# Mutating an antibody Fv against an Aspergillus DUF3888 protein

A binder at this site must cover nonpolar side chains while satisfying the hydrogen-bonding groups scattered among them, across both a β-strand and a helical surface. The target is a DUF3888 domain-containing protein from Aspergillus, possibly a single domain of it, and the binder is an antibody Fv. All structures and binding outcomes here are computational predictions, and none comes from an assay.

Target sequence: MPSVIKEQDFGPVPISEETLAEYYLNVLNEIEEQYHKLPEVAILDFKFKTSSGEVYFEFPFALSATKRTTKEQRKDTFATIIHIMSSQTEWAGLNLHMRLDFKIEPGQ

Starting Fv: VH: EVQLVQSGAEVKKPGASVKVSCKASGFTYTSFLTHWVRQRPGQGLEWIGWINPGLGKTMFDPKFQGKARITVDASISTAYLELSRLRSDDTAVYYCSRQQLDYWGQGTLVTVSS VL: AVVMTQTPLSLPVTLGQPASISCKSSQSLAPKSDIAPINWFQQRPGQSPKRLIYLLFIRDSGVPDRFSGSGSGTDFTLKISRVEAEDLGVYYCWQYYYEPYTFGQGTKLEIK

Modelled complex:
């Protein structure tokens, strides 16, 4: 299953959830325009730079951004993931590197 | 593959402390939370808290605040749960699990009896 | 803290029949999202819990497709389309949106 990988540095904090969501939605829109479908699997990886080095925080999970979701639903889905990630890290005051790895089933 | 291996069963008297270990393998340890979960005899699952081993941050259910302490030794990919001032109702199986409870240790029985 | 209420607490079933387990949260969990931070676990007697489903509906690898999760807001459901003998045990829902993260009380699935 081919991957589309997009990476972006965001920082320093405070970074708005809206800025992260806009990036995520733009990447999904680009994928949909290029492949005429949304990805079946996403792996979201976050890298934080601290005073003692780099720390990775991974959310390797399947996301179904199905054909019937609205842009608002996709934004709210991403906000849910970010809420979980932000509560499980102290990302405020850290440089954030976000890596999105989308798995796209080849078209016919 | 992903494995979480816990230390063996403990028998303690009331008022003592216990420290349970959870050794991880098969993944980048600092990239995932370790959770601790309790199951008292014949009862359901209770979430205790988590540690972020990369950042050192912890979070606890308020009912375990001051009772439980979670630490990590990242050099050996091992998390620890320490319980203090043990009472008989602390008798339970204690599980470690990875974020978001996708893999579980085998559990450690802690028995507190006089 | 968010209270997760499971019903029924005991569910006697006939093999080959469907089963349905409800989990209700005291607060809405991501109501506008197409996911919810709800996991379902199976615990067979004498074993560690095993995750079946995460983020509301996504089955873990190796979990049979007879298991499905659904719901929104405060109401979540685990369904087993046809119960098999290996499905017997206790099932738990777990929310991880609001700290402290909380389990339901469990539903014991047993043969009638």
């Amino acid at each position: 299953m081919p991957s589309v990988i997009k990476e972006q540095d965001f920082g320093p904090v405070p970074i708005s959830e809206e800025t992260l969501a806009e990036y995520y939605l733009n990447v999904l829109n680009e994928i949909e325009e290029q492949y005429h479908k949304l990805p079946e699997v996403a792996i979201l990886d976050f890298k934080f730079k601290t005073s003692s080095g780099e720390v990775y925080f991974e959310f390797p999970f399947a996301l179904s951004a199905t054909k019937r979701t609205t842009k608002e639903q996709r934004k709210d889905t991403f906000a849910t993931i970010i809420h979980i990630m932000s509560s499980q890290t102290e990302w405020a005051g850290l440089n954030l590197h976000m890596r999105l790895d989308f798995k796209i089933e080849p078209g016919q | 593959e992903v494995q979480l291996v816990q230390s063996g069963a403990e028998v303690k008297k009331p008022g003592a402390s216990v420290k349970v270990s959870c050794k991880a393998s098969g993944f980048t340890y600092t990239s995932f939370l370790t959770h601790w979960v309790r199951q008292r005899p014949g009862q359901g699952l209770e979430w205790i808290g988590w540690i972020n081993p990369g950042l050192g941050k912890t979070m606890f259910d308020p009912k375990f605040q001051g009772k439980a302490r979670i630490t990590v030794d990242a050099s050996i990919s091992t998390a620890y749960l320490e319980l203090s001032r043990l009472r008989s109702d602390d008798t339970a199986v204690y599980y470690c699990s990875r974020q978001q409870l996708d893999y579980w240790g085998q559990g450690t029985l802690v028995t507190v009896s006089s | 803290a968010v209270v997760m209420t499971q019903t029924p607490l005991s569910l006697p079933v006939t093999l080959g029949q469907p089963a349905s387990i409800s989990c209700k949260s005291s607060q809405s969990l991501a109501p506008k999202s197409d996911i919810a931070p709800i996991n379902w676990f199976q615990q067979r007697p004498g074993q560690s819990p095993k995750r079946l489903i995460y983020l509301l509906f996504i089955r873990d690898s190796g979990v049979p497709d007879r298991f499905s999760g659904s719901g929104s807001g405060t109401d979540f459901t685990l369904k087993i389309s046809r119960v098999e003998a290996e499905d017997l045990g206790v099932y738990y829902c777990w929310q991880y949106y609001y700290e402290p993260y909380t389990f339901g009380q469990g539903t014991k699935l047993e043969i009638k």

Binder residues carry the prefix HC (heavy chain) or LC (light chain) and are numbered sequentially along each chain, not by an antibody scheme. Unprefixed residues belong to the target. Each round mutates the template, the best design so far, and is compared with it.

## 1. HC W50Y + HC Q99I + LC S33H + LC I35Y

HC Trp50 rests against Gln88, while HC Gln99 contacts Phe57 and hydrogen-bonds to the Glu58 backbone. LC Ser33 touches Asp76 and bonds to Thr77, and LC Ile35 lies on Thr77 and Ile81.

On this prediction, the mutations would make binding much weaker. No reliable pose emerges, though isoleucine at HC 99 could not keep the side-chain bond to the strand.

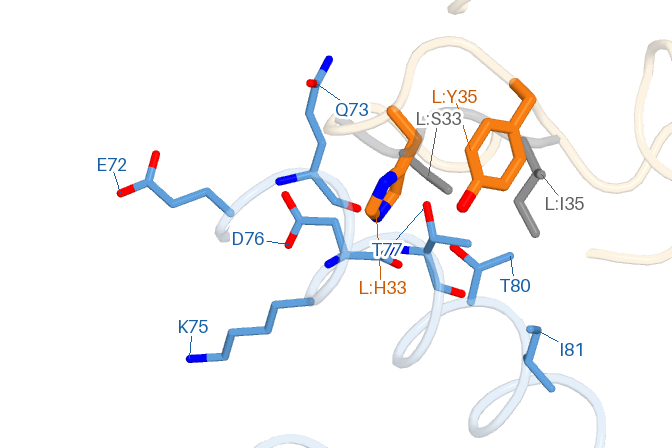
LC I35Y and LC S33H, overlaid on the template pose near Asp76, Thr77 and Ile81, with old side chains gray, new ones orange and target residues blue. Each close-up shows one of several predicted models, with close polar atoms joined by dashes; some don't hold up in repeat predictions, and the text doesn't count them.

## 2. HC N52V + HC K57L + LC Y54M

Each original residue hydrogen-bonds to the target backbone: HC Asn52 at Gln88, HC Lys57 at Ser87 and framework LC Tyr54 at Ala62. The latter two also touch Glu90 and Phe61, respectively.

Relative to the template, predicted binding deteriorates sharply. The complex is not confidently modelled, plausibly because nonpolar replacements leave these backbone groups without partners.

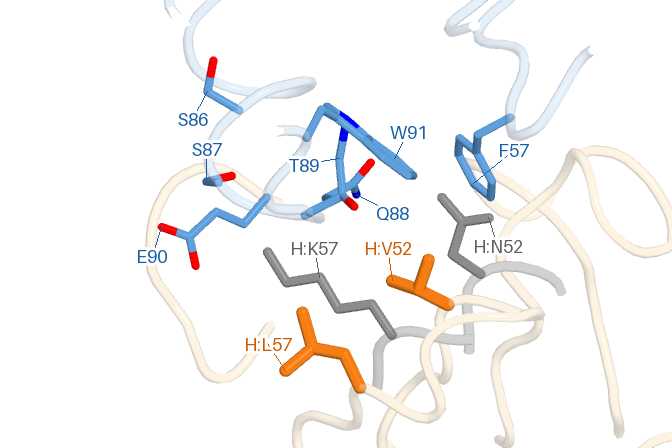
HC N52V and HC K57L beside Ser87, Gln88 and Glu90.

## 3. HC S31N + HC F32Y + HC G54V + LC Y101P

HC Ser31 lies against Tyr56 and pairs backbone to backbone with Glu58. HC Phe32 covers Pro60, HC Gly54 grazes Val55, and LC Tyr101 hydrogen-bonds to Gln88.

In this variant, modelled recognition of the target is far poorer, with no dependable pose. Proline cannot supply the tyrosine's bond to Gln88, which is one possible cause.

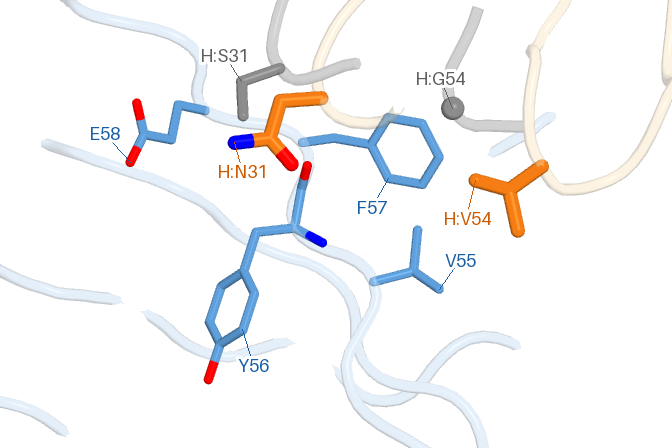
HC S31N and HC G54V along Val55 to Glu58.

## 4. HC S31L + LC D34L + LC Y96I

HC Ser31 pairs with the strand at Glu58, LC Asp34 bonds to Thr77 through backbone and side chain, and LC Tyr96 leans on Ile84.

For this variant, the predicted strength of binding shrinks greatly. HC Leu31 lies along Glu54 to Tyr56, now pairing with the Tyr56 backbone. LC Leu34 keeps the backbone bond to Thr77 and reaches Thr69 and Gln73, and LC Ile96 still meets Ile84. New bonds to Thr80 and Ser87 appear, but HC Asn52 and HC Gln100 both release Gln88, a loss that may outweigh the gains.

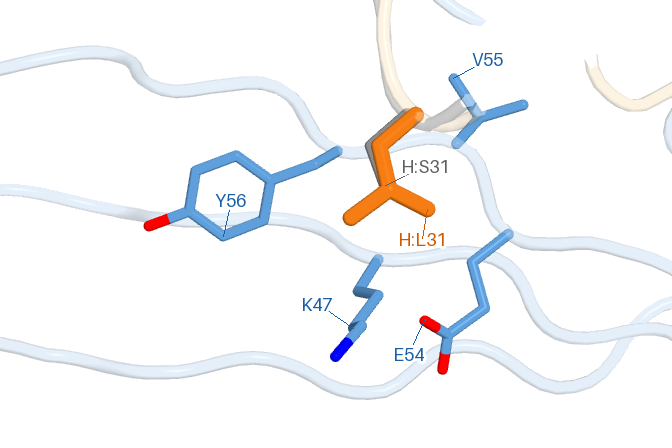
HC S31L near Glu54, Val55 and Tyr56, with the template overlaid on the new pose.

## 5. HC N52D + HC G54D + HC L55W + LC Y96E

HC Asn52 bonds to the Gln88 backbone, HC Gly54 skims Val55, HC Leu55 contacts Val55 and Thr89, and LC Tyr96 meets Ile84.

These mutations are predicted to disfavor binding strongly, and the Fv cannot be placed with confidence. Added carboxylates may be poorly suited to a site that already carries Glu54 and Glu90.

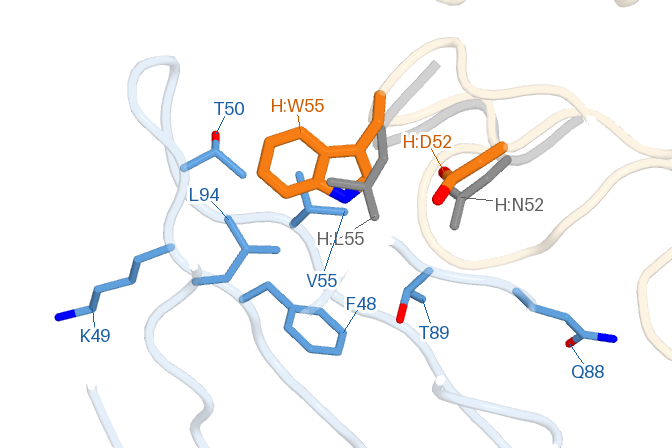
HC L55W and HC N52D, overlaid on the template pose near Val55, Gln88 and Thr89.

## 6. HC L33E + LC I35Y + LC E99T

HC Leu33 spans Phe57 and Gln88, LC Ile35 covers Thr77 and Ile81, and LC Glu99 only brushes Ser87.

On this prediction, the set would make binding weaker. HC Glu33 keeps both neighbors but brings charge against an aromatic ring. LC Tyr35 retains Thr77 and exchanges Ile81 for Leu63 and a bond to the Ser64 backbone, while LC Thr99 makes no lasting contact. HC Asn52 and HC Gln100 again lose their bonds to Gln88, which may contribute to the decline.

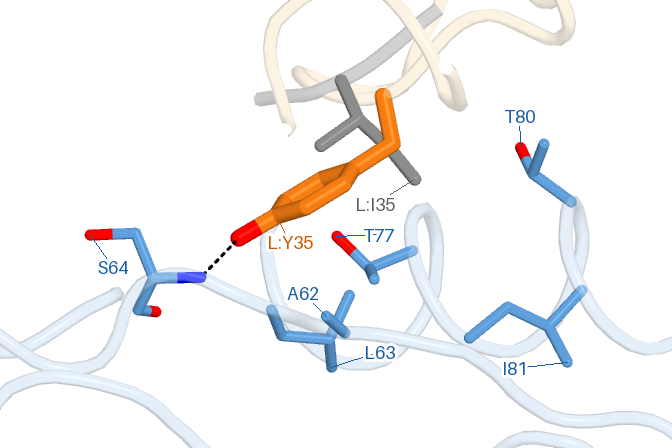
LC I35Y among Leu63, Ser64, Thr77 and Ile81.

## 7. LC P37I + LC F57L + LC I58S + LC Y101W

LC Pro37 sits on Thr80, LC Ile58 touches Ala62, and LC Tyr101 bonds to Gln88. LC Phe57 has no regular partner.

Against the template, computed binding falls steeply, and the pose is uncertain. Losing the proline may loosen CDR-L1, and tryptophan lacks the hydroxyl that tyrosine offers Gln88.

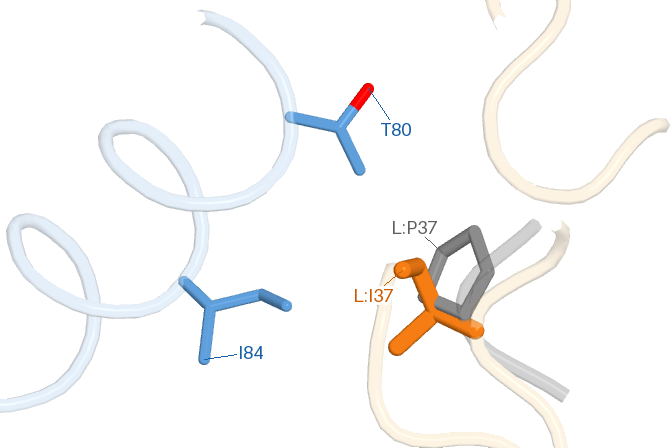
LC P37I beside Thr80 and Ile84.

## 8. LC D34T + LC I35T + LC Y96I + LC Y101S

LC Asp34 and LC Ile35 both engage Thr77, the latter also Ile81. LC Tyr96 contacts Ile84, and LC Tyr101 bonds to Gln88.

Predicted recognition is much poorer in this variant, which has no trustworthy pose. Smaller side chains may leave the helical face underpacked, and serine is probably too short to reach Gln88.

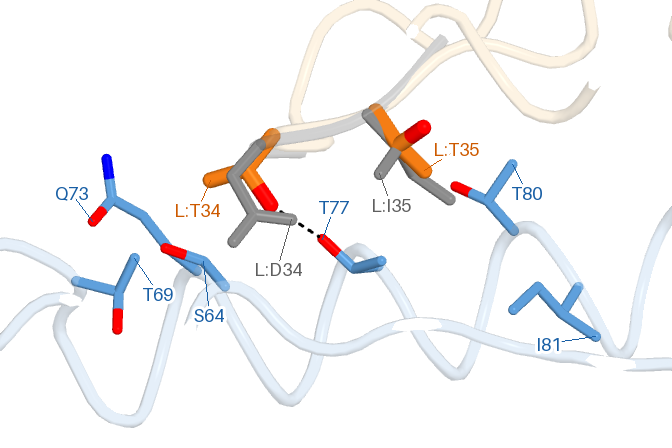
LC I35T and LC D34T near Thr77, Thr80 and Ile81.

## 9. HC N52L + LC A30V + LC Y96P

HC Asn52 bonds to the Gln88 backbone, while LC Ala30 and LC Tyr96 rest on Thr80 and Ile84, respectively.

The expected strength of binding drops greatly, and no clear arrangement is found. Leucine approximates asparagine's shape without its hydrogen bonding, although proline could also distort CDR-L3.

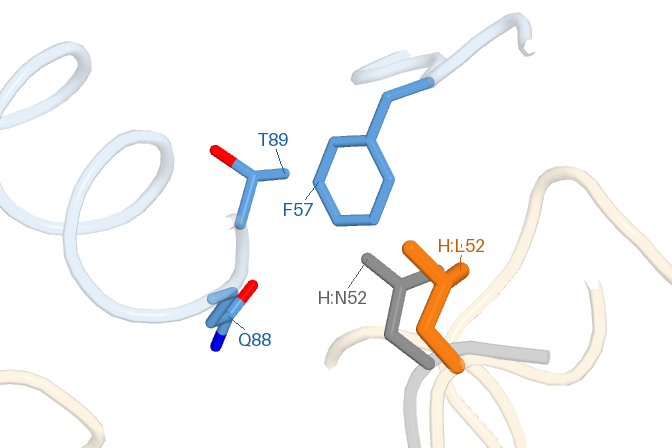
HC N52L, overlaid on the template pose near Phe57, Gln88 and Thr89.

## 10. HC S31I + HC N52L + LC Y97D

HC Ser31 and HC Asn52 bond to the backbone at Glu58 and Gln88, respectively. LC Tyr97 lies over Thr80 and His83, its backbone bonding to the histidine.

This combination strongly disfavors binding in the model and yields no credible pose. HC Asn52 again loses its amide, and aspartate offers little of the tyrosine's packing surface.

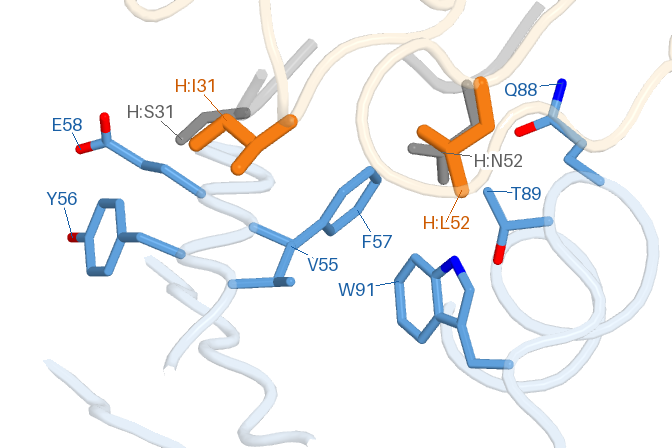
HC N52L and HC S31I near Tyr56, Glu58 and Gln88.

## 11. HC S31N + HC L33N + LC K32Y + LC F57S

HC Ser31 contacts Tyr56 and Glu58, HC Leu33 contacts Phe57 and Gln88, and LC Lys32 lies against Asp76. LC Phe57 has no persistent contact.

On this prediction, the mutations would weaken binding considerably. The pose is unresolved, but a polar residue at HC 33 may suit the target's Phe57 poorly, as suspected for glutamate in round 6.

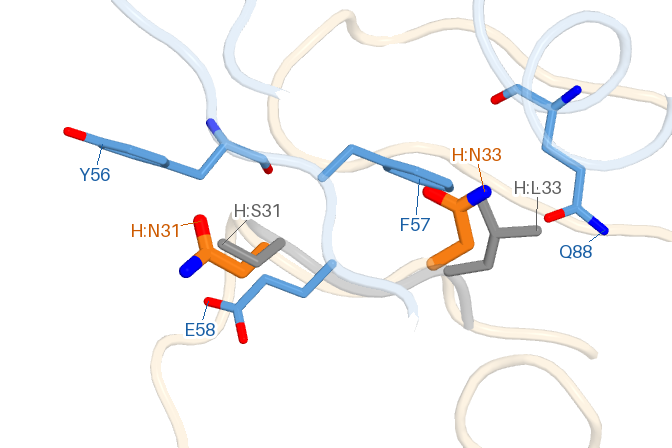
HC S31N and HC L33N, overlaid on the template pose near Tyr56, Phe57 and Gln88.

## 12. HC W50N + HC Q100M + LC D34N + LC L55W

HC Trp50 packs against Gln88, to which HC Gln100 hydrogen-bonds. LC Asp34 bonds to Thr77, and LC Leu55 touches Phe61.

Relative to the template, modelled binding deteriorates severely, leaving no reliable pose. Gln88 would lose both an aromatic neighbor and a polar partner, and tryptophan may crowd Phe61.

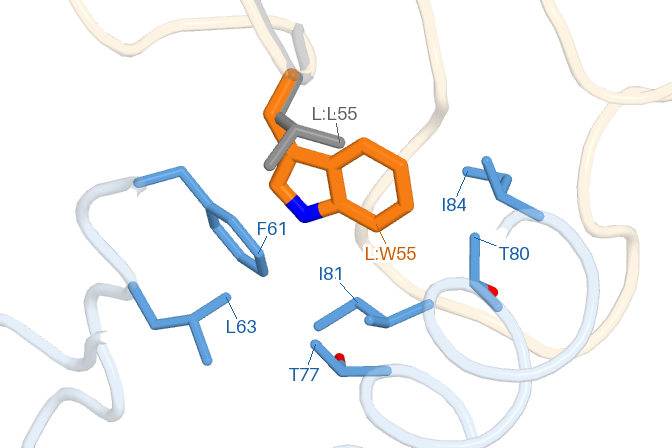
LC L55W, overlaid on the template pose near Phe61, Ile81 and Ile84.

## 13. HC T30I + LC Y96K + LC Y97W

HC Thr30 grazes Val55 and Tyr56. LC Tyr96 contacts Ile84, and LC Tyr97 engages Thr80 and His83.

In this variant, predicted recognition is essentially intact, and the template is retained. The pose shifts: LC Lys96 hydrogen-bonds to Gln88 and forms a salt bridge with Glu90, LC Trp97 covers Ile84 and Ser87, and HC Ile30 has no stable contact. HC Leu33 and HC Trp50 move from Gln88 to Glu90, and HC Asn52 loses its Gln88 bond. The new contacts appear to compensate for the old.

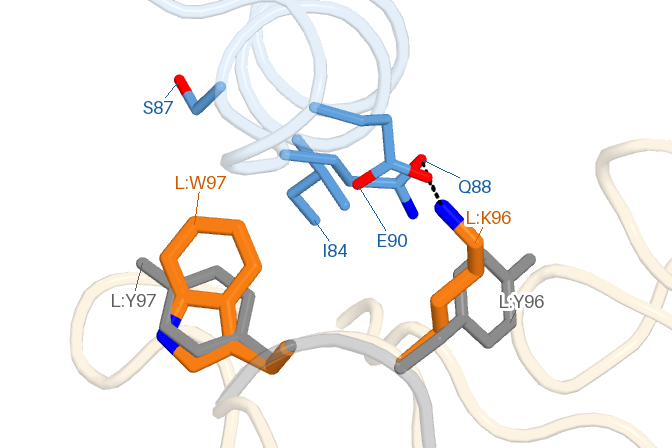
LC Y97W and LC Y96K near Ile84, Ser87, Gln88 and Glu90, with the template overlaid on the new pose.

## 14. HC F32Y + HC G54A + HC L55S + LC I58N

HC Phe32 covers Pro60, HC Gly54 skims Val55, HC Leu55 touches Val55 and Thr89, and LC Ile58 meets Ala62.

For this variant, the predicted strength of binding grows, and it becomes the template. None of the new heavy-chain residues holds a steady contact, and LC Asn58 only brushes Ala62, so their contacts do not explain the gain. HC F32Y also appeared in round 3, so it is not enough to account for either result.

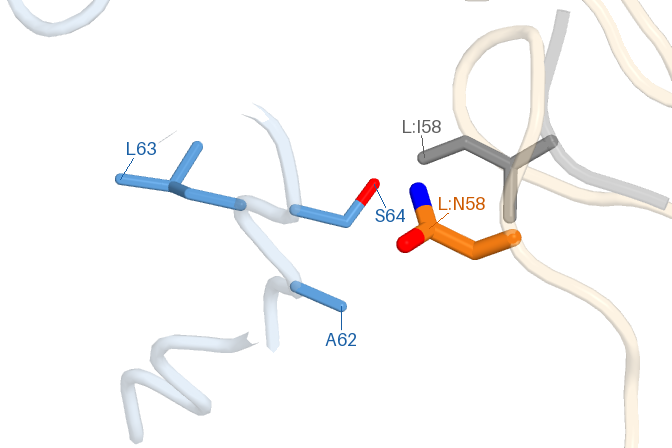
LC I58N beside Ala62, Leu63 and Ser64.

## 15. HC L33I + HC N52D + LC L55Q + LC Y101W

In the new template, HC Asn52 bonds to Thr89 as well as the Gln88 backbone. HC Leu33 spans Phe57 and Gln88, LC Leu55 touches Phe61, and LC Tyr101 bonds to Gln88.

The set is computed to disfavor binding heavily, with no convincing pose. Aspartate cannot donate a hydrogen bond as asparagine does, and the LC Tyr101 hydroxyl is also gone, so Gln88 may lose two partners.

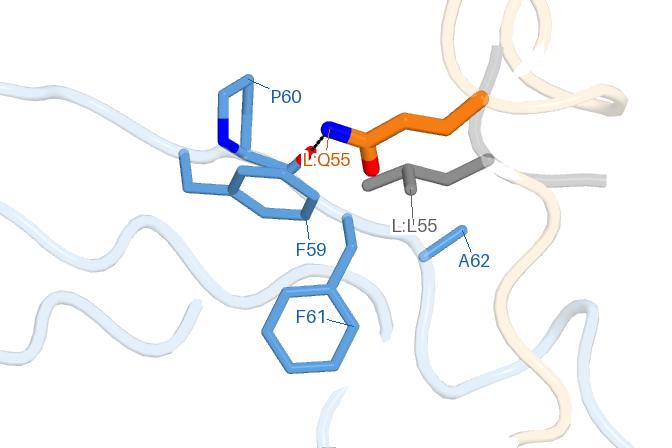
LC L55Q near Pro60, Phe61 and Ala62.

## 16. HC N52Y + LC S33Y + LC N58L

HC Asn52 bonds to Gln88 and Thr89, LC Ser33 touches Asp76 and bonds to Thr77, and LC Asn58 grazes Ala62.

On this prediction, the mutations would make binding far weaker. The placement is uncertain, but tyrosine may be too large where short polar side chains approach the target closely.

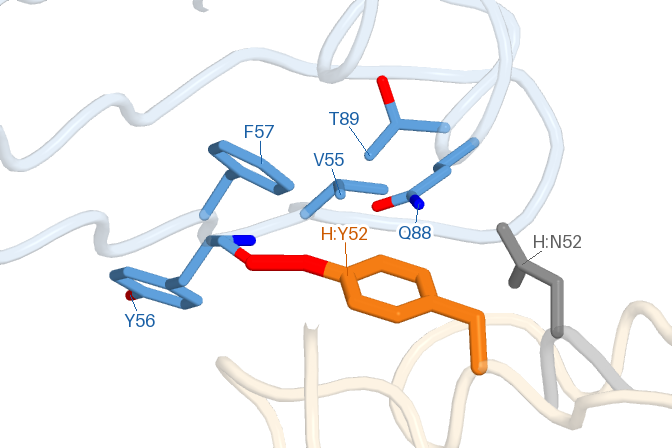
HC N52Y near Val55, Phe57, Gln88 and Thr89.

## 17. HC L33I + LC D34P + LC E99F

HC Leu33 contacts Phe57 and Gln88, LC Asp34 touches Thr69 and bonds to Thr77, and LC Glu99 brushes Ser87.

Relative to the template, predicted binding improves, and these mutations are carried forward. HC Ile33 adds Val55 to its existing contacts, LC Pro34 gives up the Thr77 bonds to lie against Thr66 and Gln73, and LC Phe99 finds no steady partner. CDR-H2 gains packing on Glu54 and Val55, while HC Gln99 leaves Phe57. Closer packing on the strand and a stiffer CDR-L1 are plausible reasons, though no mutation is isolated. The presence of HC L33I here suggests that the decline in round 15 involves its companions.

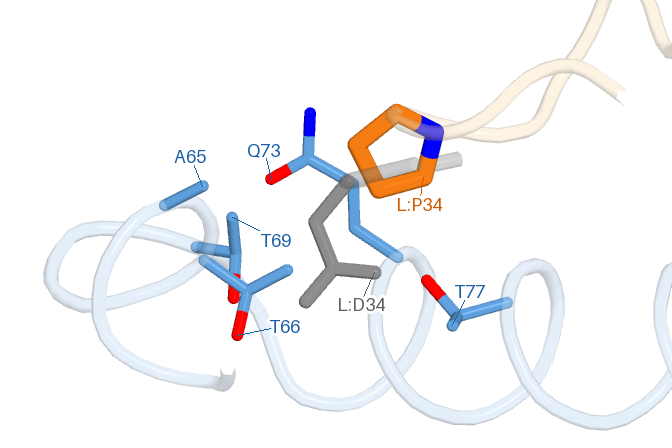
LC D34P among Thr66, Thr69, Gln73 and Thr77.

## 18. LC S33P + LC L55Y + LC Y101E

LC Ser33 now touches Asp76 and bonds to Thr80. LC Leu55 lightly contacts Pro60, Phe61 and Ile84, and LC Tyr101 bonds to Ser87 and Gln88.

Modelled recognition is far poorer in this variant, and no pose is dependable. Both hydroxyl-bearing partners of the helix are removed, and tyrosine at LC 55 may be too bulky.

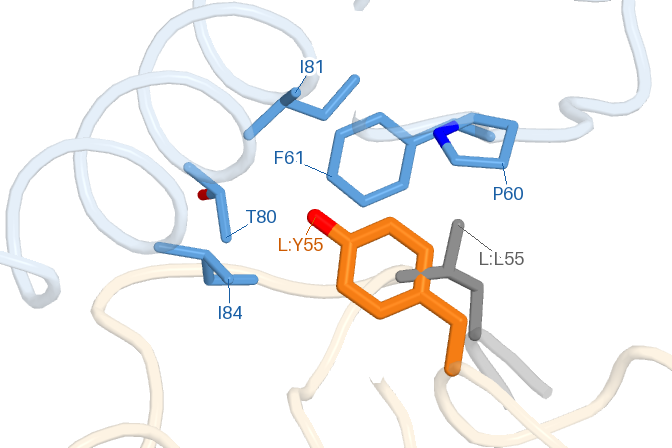
LC L55Y near Pro60, Phe61 and Ile84.

## What the target asks of a binder

The best design comes from round 17 and carries HC F32Y + HC L33I + HC G54A + HC L55S + LC D34P + LC I58N + LC E99F. It is predicted to bind far better than the starting Fv, through a confidently modelled interface.

Best design: VH: EVQLVQSGAEVKKPGASVKVSCKASGFTYTSYITHWVRQRPGQGLEWIGWINPASGKTMFDPKFQGKARITVDASISTAYLELSRLRSDDTAVYYCSRQQLDYWGQGTLVTVSS VL: AVVMTQTPLSLPVTLGQPASISCKSSQSLAPKSPIAPINWFQQRPGQSPKRLIYLLFNRDSGVPDRFSGSGSGTDFTLKISRVEAEDLGVYYCWQYYYFPYTFGQGTKLEIK

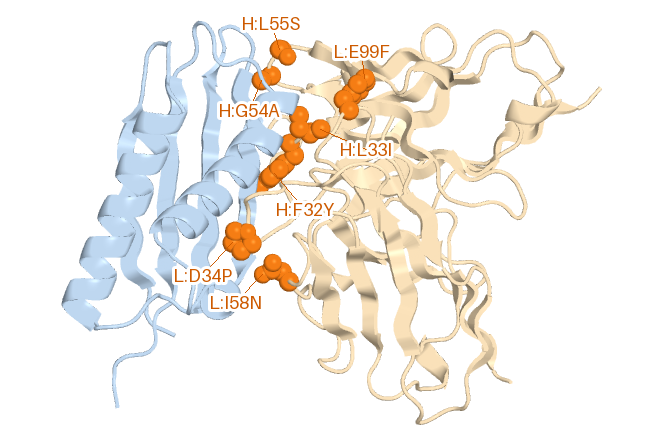
The whole final complex, with the target pale blue, the binder pale orange and side chains that differ from the start as orange spheres.

The predictions favor a mainly polar cluster around Ser87 to Glu90. HC Asn52, HC Gln100 and LC Tyr101 hydrogen-bond to Gln88, HC Trp50 packs against it, and HC Lys57 forms a salt bridge with Glu90. Every variant replacing HC Asn52 or LC Tyr101 fares far worse, although always alongside other mutations.

Along the strand, they favor compact side chains and satisfied backbone groups. HC Ser31 pairs with Tyr56, aliphatic HC Ile33 covers Val55 and Phe57, and HC Ala54 nestles against Glu54 and Val55. HC Gln99, LC Tyr54 and LC Asn58 bond to the backbone at Glu58, Pro60 and Ala62, respectively.

On the helical face, they favor small polar LC Ser33 at Thr80, nonpolar LC Ile35 and LC Pro37 over Thr80, Ile81 and Ile84, and aromatic LC Tyr96 and LC Tyr97 at Ile84 and His83. LC Pro34 reaches Thr66 and Gln73, and its presence suggests that the original aspartate's bonds to Thr77 are dispensable.

With the caveat that no mutation is tested alone, the predictions argue against polar residues at HC 33, larger ones at HC 31, LC 33 or LC 55, and stripping Gln88 of its partners without supplying new ones.